# Designing an antibody Fv against a streptococcal PqqD family protein

The starting design is an antibody Fv whose heavy and light loops both rest on the target, a PqqD family protein from Streptococcus. All structures and outcomes here are computed from modelled interfaces, and none is measured.

Target sequence: MAYKISHDIDITEDNGYQVLHRYSDDTYFSLQKDYLFILLSYNGLNNLNDIAKVFSNHKGISINCSLEYVEKVQNYFISERIIFKDENKNHSY

Starting design: VH: QVQLQQSGAELSKPGASVKMSCKASGYNSTRLTIHWIKQRPGQGLEWIGYITFRKGYAEYNQNFKDKATLTADKSSSTAYMELSSLTSEDSAVYYCARLSNKSNYWGQGTTLTVSS VL: DIQLTQSPSSLAVSAGDNVTMSCKSSQSLYSDLLKKNLLAWYQQKPGQSPKLLIYWASNRASGVPDRFTGSGSGTDFTLTISRVQVEDLAIYYCHQSWAGFTFGGGTKLEIK

Predicted complex (target, then binder):
């Protein structure tokens, strides 16, 4: 199962800027452009290679460089609980 | 200023269900998140879960996923918690709260007594 | 699941004393995203709802006297109350918002 953005995260736009809201602790934050581009590629269908290919084309970099970068970004998103793999509802702790 | 007003005390029998409410006033944002916390007499605080008004999304403590059901009604700014299959272990004060770093608001608590 | 262990479970002190209590987490609470430790301290006086004292390990909430000091990082956190006053009689809970929302077991502060 591919990753998707946590339900705890809402992404909105404010005057051309993307703003992220973590509902559970009412925190607002932003991501740098490349991180946000990668985050928005998580839809429950795209695997790491799919995202790396899209990012490679977007940045004009080699697929190997893209894969290394996207993997680091993905691990960061997992560790910060921004993305998850599990069933949608009643996520348990 | 946000205020959280909880429904009144409940007296219930084992095996029944109860639904309690938490009305938010002074706040109209669809971004409201309400946490629910249990406290048995003389005991500590147990997190039950949270519910978001925007998405209707609930997240639960694993210990409560088969006990509690969280819902929200955006139009009335009211969050609800239903507790099922009541036992004496469910006798407690239940708080609703907005847990924000800048502004942290707690309801007054709803006392549930489950007596045989 | 993140476990928070508070110690001691209770303290009895005289007014004017300084007290220190501990909260230990089973895993780091440091968020690289926020550059903060997602650890809070709550005070609950008898018969009252809990009140936020400290967020992000060391930031005092609005209206909290400066005799309350939060410190620590990662897995080890401390709440210090200098010159304890009679109104500080309460149970103090730590709380993490890193993964789920867990409260510690509490430290009961009593005034002799």
């Amino acid at each position: 199962m591919a990753y998707k953005i946590s339900h705890d995260i809402d992404i909105t736009e404010d005057n051309g800027y993307q703003v992220l809201h973590r509902y559970s602790d009412d925190t607002y934050f932003s991501l740098q452009k490349d991180y946000l581009f990668i985050l928005l590629s998580y839809n429950g269908l795209n695997n790491l290679n799919d995202i790396a290919k899209v990012f490679s084309n977007h940045k004009g970099i080699s697929i190997n460089c893209s894969l290394e970068y996207v993997e680091k970004v993905q691990n960061y998103f997992i560790s910060e609980r921004i993305i998850f793999k599990d069933e949608n509802k009643n996520h348990s702790y | 200023q946000v205020q959280l007003q909880q429904s009144g005390a409940e007296l219930s029998k084992p095996g029944a269900s109860v639904k309690m409410s938490c009305k938010a006033s002074g706040y109209n944002s669809t971004r409201l998140t309400i946490h629910w916390i249990k406290q048995r007499p003389g005991q500590g605080l147990e997190w039950i879960g949270y519910i978001t008004f925007r998405k209707g999304y609930a997240e639960y403590n694993q210990n409560f996923k088969d006990k509690a059901t969280l819902t929200a009604d955006k139009s009335s700014s009211t969050a609800y918690m239903e507790l099922s299959s009541l036992t004496s272990e469910d006798s407690a004060v239940y708080y609703c709260a907005r847990l924000s770093n800048k502004s942290n608001y707690w309801g007054q608590g709803t006392t549930l007594t489950v007596s045989s | 699941d993140i476990q928070l262990t508070q110690s001691p479970s209770s303290l009895a002190v005289s007014a004017g004393d300084n007290v220190t209590m501990s909260c230990k987490s089973s895993q780091s609470l440091y968020s690289d995203l926020l550059k903060k430790n997602l650890l809070a301290w709550y005070q609950q006086k008898p018969g009252q709802s809990p009140k936020l004292l400290i967020y992000w390990a060391s930031n005092r909430a609005s209206g909290v006297p400066d005799r309350f000091t939060g410190s620590g990082s990662g897995t080890d956190f401390t709440l210090t109350i200098s010159r304890v006053q009679v109104e500080d009689l309460a149970i103090y809970y730590c709380h993490q918002s890193w993964a789920g929302f867990t409260f510690g077991g509490g430290t009961k502060l009593e005034i002799k």

Binder residues carry H: or L: for the heavy or light chain, numbered sequentially along each chain rather than by an antibody scheme. Unprefixed residues are the target's.

At the start, CDR-H1 and CDR-H2 gather around Y23 and S24, while H:R54 forms a salt bridge with D10 and H:R98 with D26. CDR-L1 and CDR-L3 cover T27, F29, helix residues Y76 and E80, and neighbouring R81. Each candidate is built on the working design, the best so far, and compared with it.

## 1. H:T30D/L:L34D

Following H:T30D/L:L34D, predicted binding is enhanced. In CDR-L1, leucine lay against T27; aspartate instead forms a salt bridge with R22 and touches F29, despite the nearby negative charge of D25. Position H:30 in CDR-H1 makes no steady contact either way. Elsewhere, H:N101 gains hydrogen bonds to D25 and T27 as H:S100 releases D26. The salt bridge is a plausible cause, though neither substitution is tested alone. Both enter the working design.

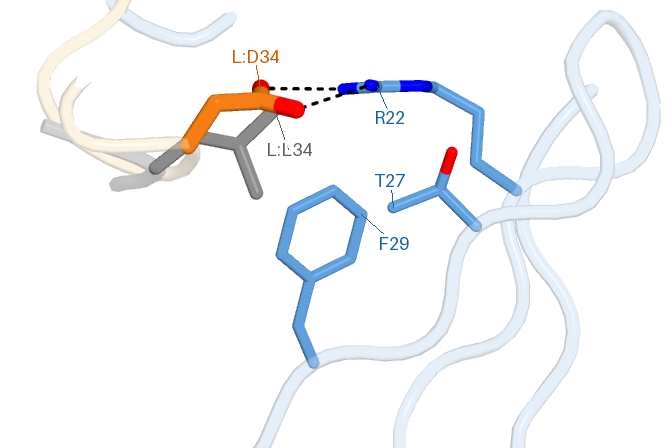
L:L34D beside R22, T27 and F29, with the old side chain gray, the new one orange and target residues blue. In every panel, a dashed line is a polar contact in that particular model; the description keeps to bonds found in a majority of the models.

## 2. H:H35N/H:K55L/L:L33Q/L:D34Q

Should H:H35N/H:K55L/L:L33Q/L:D34Q be adopted, the target is expected to be held more weakly. The pose changes. H:N35 loses histidine's hydrogen bond to the S24 backbone, and H:L55 lacks lysine's bonds to the H7 and I9 backbone. L:Q33 trades nonpolar contact with F29 and I82 for hydrogen bonds to R22 and E80, while L:Q34 gives up the R22 salt bridge and bonds to the Y28 backbone. The new bonds apparently fail to repay the losses.

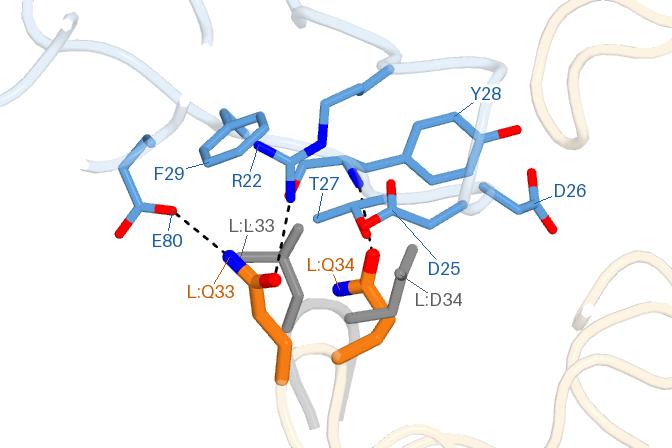
L:L33Q/L:D34Q near R22, T27, F29 and E80, with the old binder laid onto the new pose.

## 3. H:T33D/L:S31Y

Computationally, the binder carrying H:T33D/L:S31Y binds far less favorably than the working design. It has no reliable placement, so its contacts are unknown. H:T33 hydrogen-bonded to the Y23 backbone, and L:S31 to E80. Adding charge at the first site or a bulky ring at the second could disrupt these close fits.

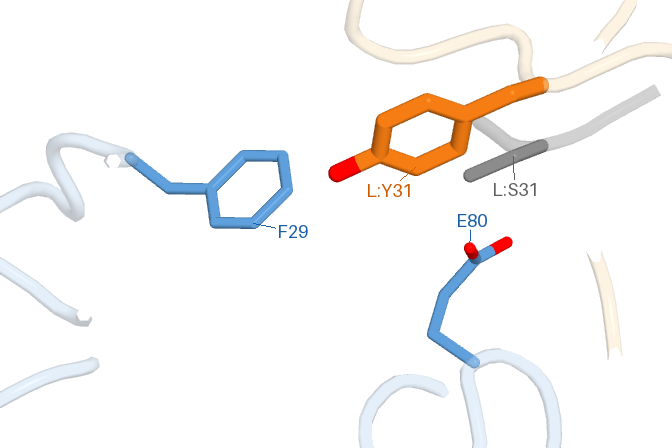
L:S31Y near F29 and E80, with the variant laid onto the earlier design's pose.

## 4. H:H35D/L:S31V

H:H35D/L:S31V makes the binder bind much worse in the prediction. Again its position is uncertain. Valine has no hydroxyl to offer E80, and aspartate may be too short, and chemically unsuited, to replace histidine's bond to the S24 backbone. Either change could be responsible.

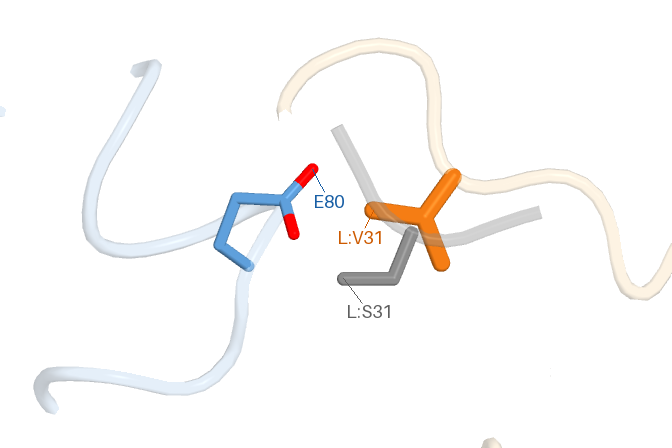
L:S31V near E80, with the variant laid onto the earlier design's pose.

## 5. H:Y27K

The binder bearing H:Y27K is predicted to stick less well than the working design. Neither side chain at this CDR-H1 position holds a steady target contact. H:R31 loses its hydrogen bond to T12, while the H:A58 backbone gains one to N90. The contacts explain little; the tyrosine may support the loop's shape.

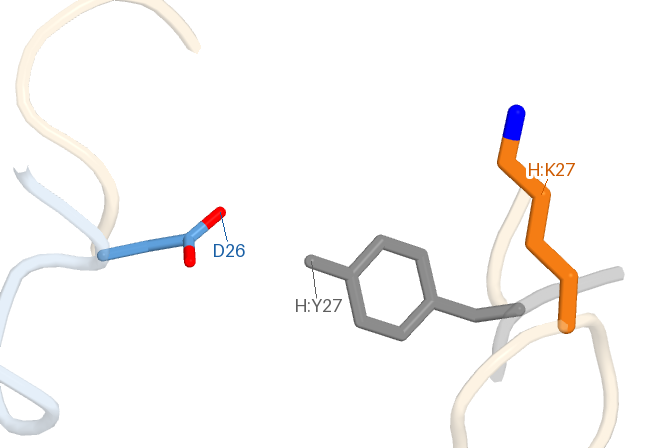
H:Y27K near D26.

## 6. H:T52I

Consider H:T52I. Relative to the working design, predicted affinity is greatly raised. Both residues sit against Y23 from CDR-H2, but isoleucine is larger and wholly nonpolar, so it probably covers the aromatic ring better. Its neighbours also rearrange: H:K55 takes over the D10 salt bridge from H:R54, H:R31 leaves T12 to pair with D26, and H:Y50 releases D8. The substitution is carried forward.

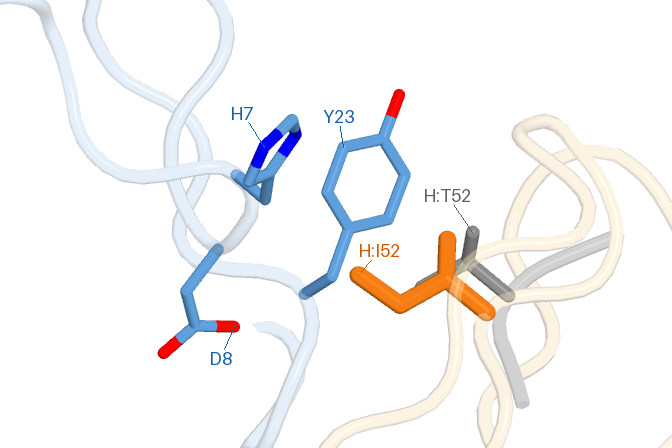
H:T52I beside H7, D8 and Y23.

## 7. H:H35L/H:Y57T/H:A58S/L:D34Q

Following H:H35L/H:Y57T/H:A58S/L:D34Q, predicted binding is sharply reduced. The model cannot place this candidate with confidence. Leucine cannot supply H:H35's hydrogen bond to S24, threonine removes the ring that met H7 and S92, and glutamine lacks the charge that paired with R22. H:A58 had no steady contact. These likely losses cannot be weighed separately.

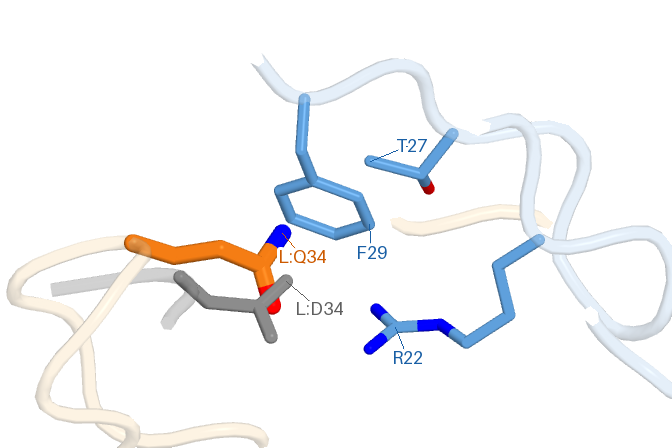
L:D34Q near R22, T27 and F29, with the variant laid onto the earlier design's pose.

## 8. L:D32P

Should L:D32P be adopted, the model expects a weaker hold on the target. This CDR-L1 aspartate lay against Y76 and hydrogen-bonded to it, while its backbone bonded to E80. Proline, which has neither a polar side chain nor a backbone NH, only grazes both. L:D34 also ends up near the like charge of E80. Together these changes probably explain the decline.

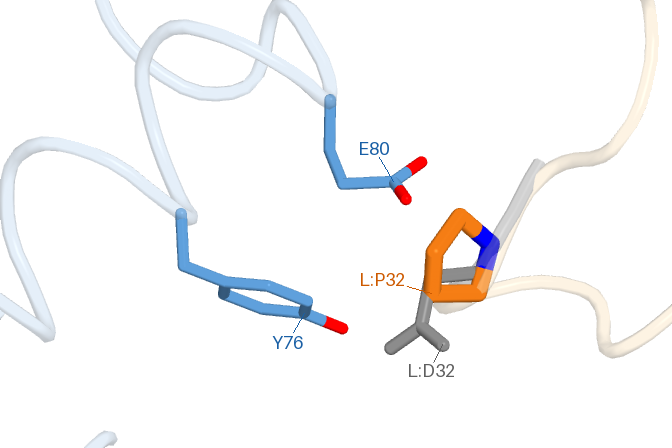
L:D32P beside Y76 and E80.

## 9. H:N101H/L:D32P

Computationally, the binder carrying H:N101H/L:D32P compares unfavorably with the working design. In CDR-H3, asparagine bonded to D25 and T27; histidine keeps the D25 bond and rests against that residue, but loses T27. Proline again sheds the bonds to Y76 and E80. The histidine does not make up for it, and its own effect is unclear.

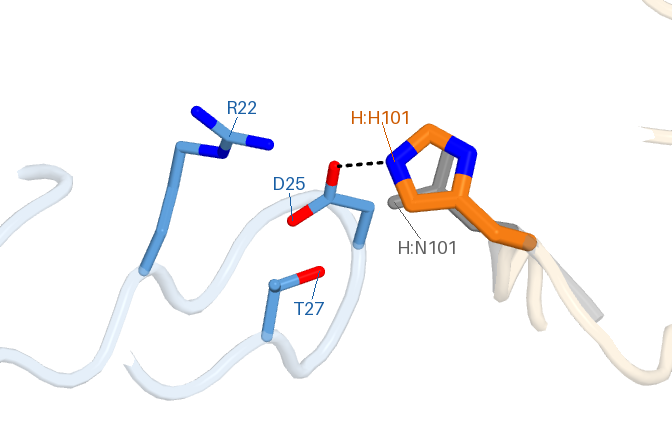
H:N101H near R22, D25 and T27.

## 10. H:I52V/L:D34L

H:I52V/L:D34L makes predicted binding worse. Valine still meets Y23, with a smaller side chain, and leucine returns to T27 at the expense of the R22 salt bridge. H:R31 shifts from D26 and Y28 toward D10, H21 and Y23, and H:Y27 loses a hydrogen bond it has by now formed with D26. The result fits a preference for isoleucine and aspartate without separating them.

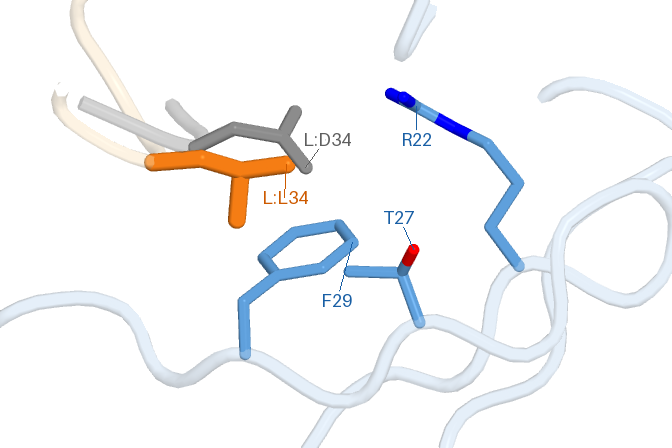
L:D34L near R22, T27 and F29.

## 11. H:Y57K/H:R98L/L:L33I/L:D34N

The binder bearing H:Y57K/H:R98L/L:L33I/L:D34N is predicted to stick far worse than the working design. In CDR-H3, H:L98 loses arginine's salt bridge to D26, and L:N34 reduces the R22 salt bridge to a hydrogen bond. H:K57 still touches H7 but not S92. L:I33 keeps leucine's contacts with F29, E80 and I82, though not its backbone bond to E80. The lost charge pairs are the likeliest cause.

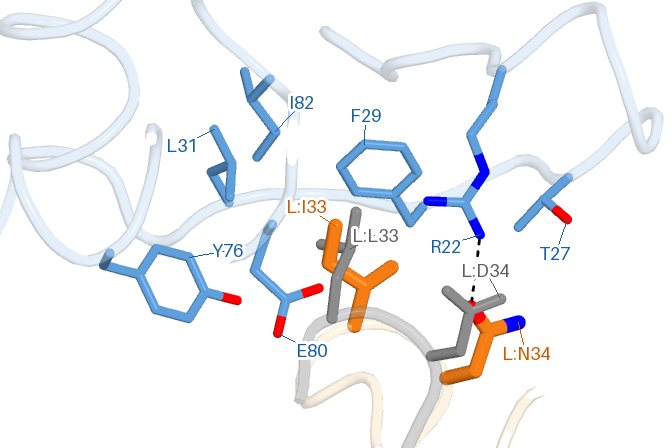
L:L33I/L:D34N near R22, F29, E80 and I82.

## 12. H:R31V/L:L33I

Consider H:R31V/L:L33I. The computed affinity is lowered. In CDR-H1, arginine paired with D26, bonded to Y28 and lay against H21; valine reaches only H21. L:I33 preserves leucine's contacts and adds Y76, although L:D34 slips off F29. Losing the long, charged arginine seems the more probable cause.

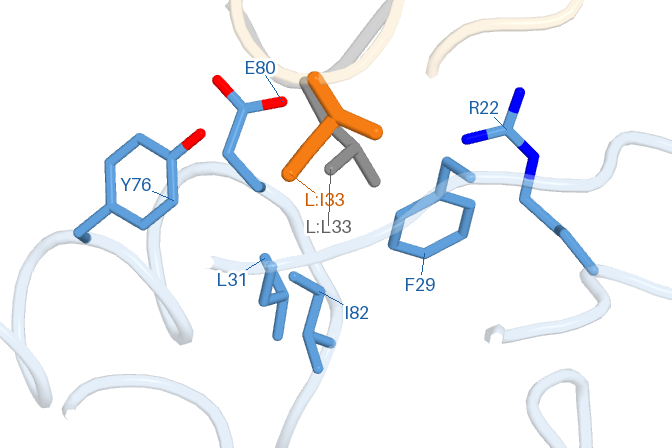
L:L33I near F29, Y76, E80 and I82.

## 13. H:N101H/L:D32P/L:W98R/L:A99N

Following H:N101H/L:D32P/L:W98R/L:A99N, predicted binding is enhanced. In CDR-L3, tryptophan only brushed S79 and R81, whereas L:R98 forms a salt bridge with E80 and bonds to the S79 backbone. L:N99 keeps alanine's contact with R81 and adds a hydrogen bond. H:H101 and L:P32 behave as in candidate 9, and L:L33 loses its backbone bond to E80.

Only the CDR-L3 pair distinguishes this candidate from candidate 9, so that pair jointly earns the credit, probably by matching the polar groups at the helix end. All four substitutions enter the working design.

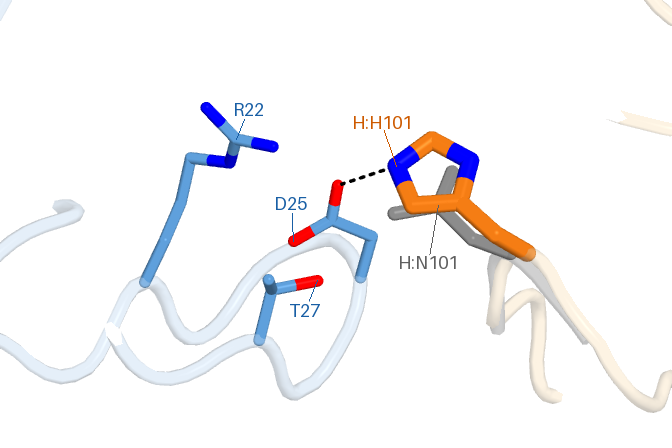
H:N101H beside R22, D25 and T27.

## 14. L:P32V

Should L:P32V be adopted, the target is predicted to be held about equally tightly. Where proline made only glancing contact, valine rests against Y76 and restores the backbone bond to E80, and L:R98 adds a bond to S79. These contacts bring no clear gain, perhaps because L:R98 already secures E80. Proline stays.

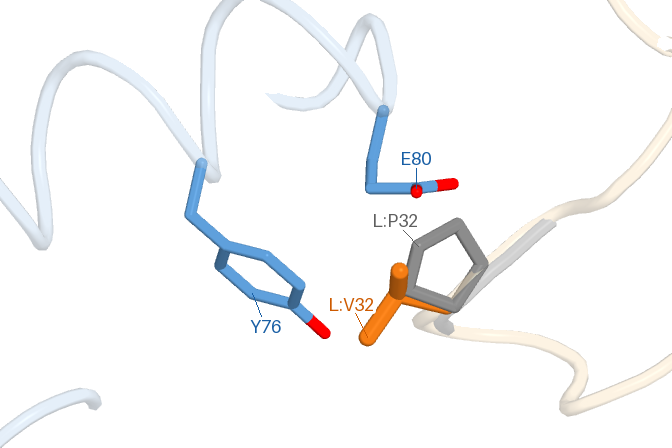
L:P32V beside Y76 and E80.

## 15. H:R54N/L:S31I

Computationally, the binder carrying H:R54N/L:S31I binds far less favorably than the working design. H:N54 largely loses arginine's contact with Y23, and L:I31 cannot reproduce serine's hydrogen bond to E80. H:R31 moves from Y28 toward D10 and Y23, H:K55 loses its D10 salt bridge, and L:L33 leaves F29. Both sides of the interface are disturbed, so either substitution could be responsible.

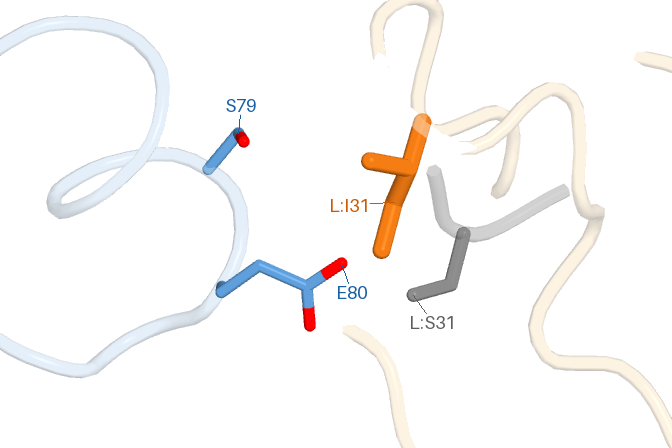
L:S31I near S79 and E80.

## The final design

Candidate 13 is the best overall, with a confidently modelled interface and far better predicted binding than the start. It carries H:T30D/H:T52I/H:N101H and L:D32P/L:L34D/L:W98R/L:A99N.

Final sequence: VH: QVQLQQSGAELSKPGASVKMSCKASGYNSDRLTIHWIKQRPGQGLEWIGYIIFRKGYAEYNQNFKDKATLTADKSSSTAYMELSSLTSEDSAVYYCARLSHKSNYWGQGTTLTVSS VL: DIQLTQSPSSLAVSAGDNVTMSCKSSQSLYSPLDKKNLLAWYQQKPGQSPKLLIYWASNRASGVPDRFTGSGSGTDFTLTISRVQVEDLAIYYCHQSRNGFTFGGGTKLEIK

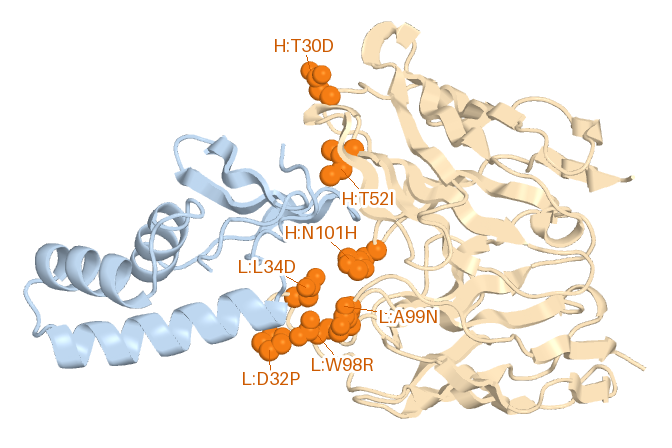
The final complex, with the target pale blue, the binder pale orange and side chains that differ from the start as orange spheres.

## What the predictions favor

Around Y23, the predictions favor nonpolar bulk at H:52, where isoleucine gives the clearest single gain. H:R54 and H:K55 flank the same ring, while H:T33 and H:H35 bond to the backbone of Y23 and S24.

Charged target residues appear to want opposite charges: aspartate at L:34 for R22, arginine at H:98 for D26, lysine at H:55 for D10 and arginine at L:98 for E80. Asparagine at L:99 suits R81, a small hydroxyl at L:31 suits E80, and a branched nonpolar residue at L:33 covers F29 and I82. H:Y27 and H:R31 are worth keeping near D26 and Y28.

The predictions argue against neutralizing L:D34 or H:R98, replacing H:H35, or enlarging L:S31, although these changes appear only in combinations. Proline at L:32 is unfavorable alone, and merely comparable to valine once CDR-L3 engages E80.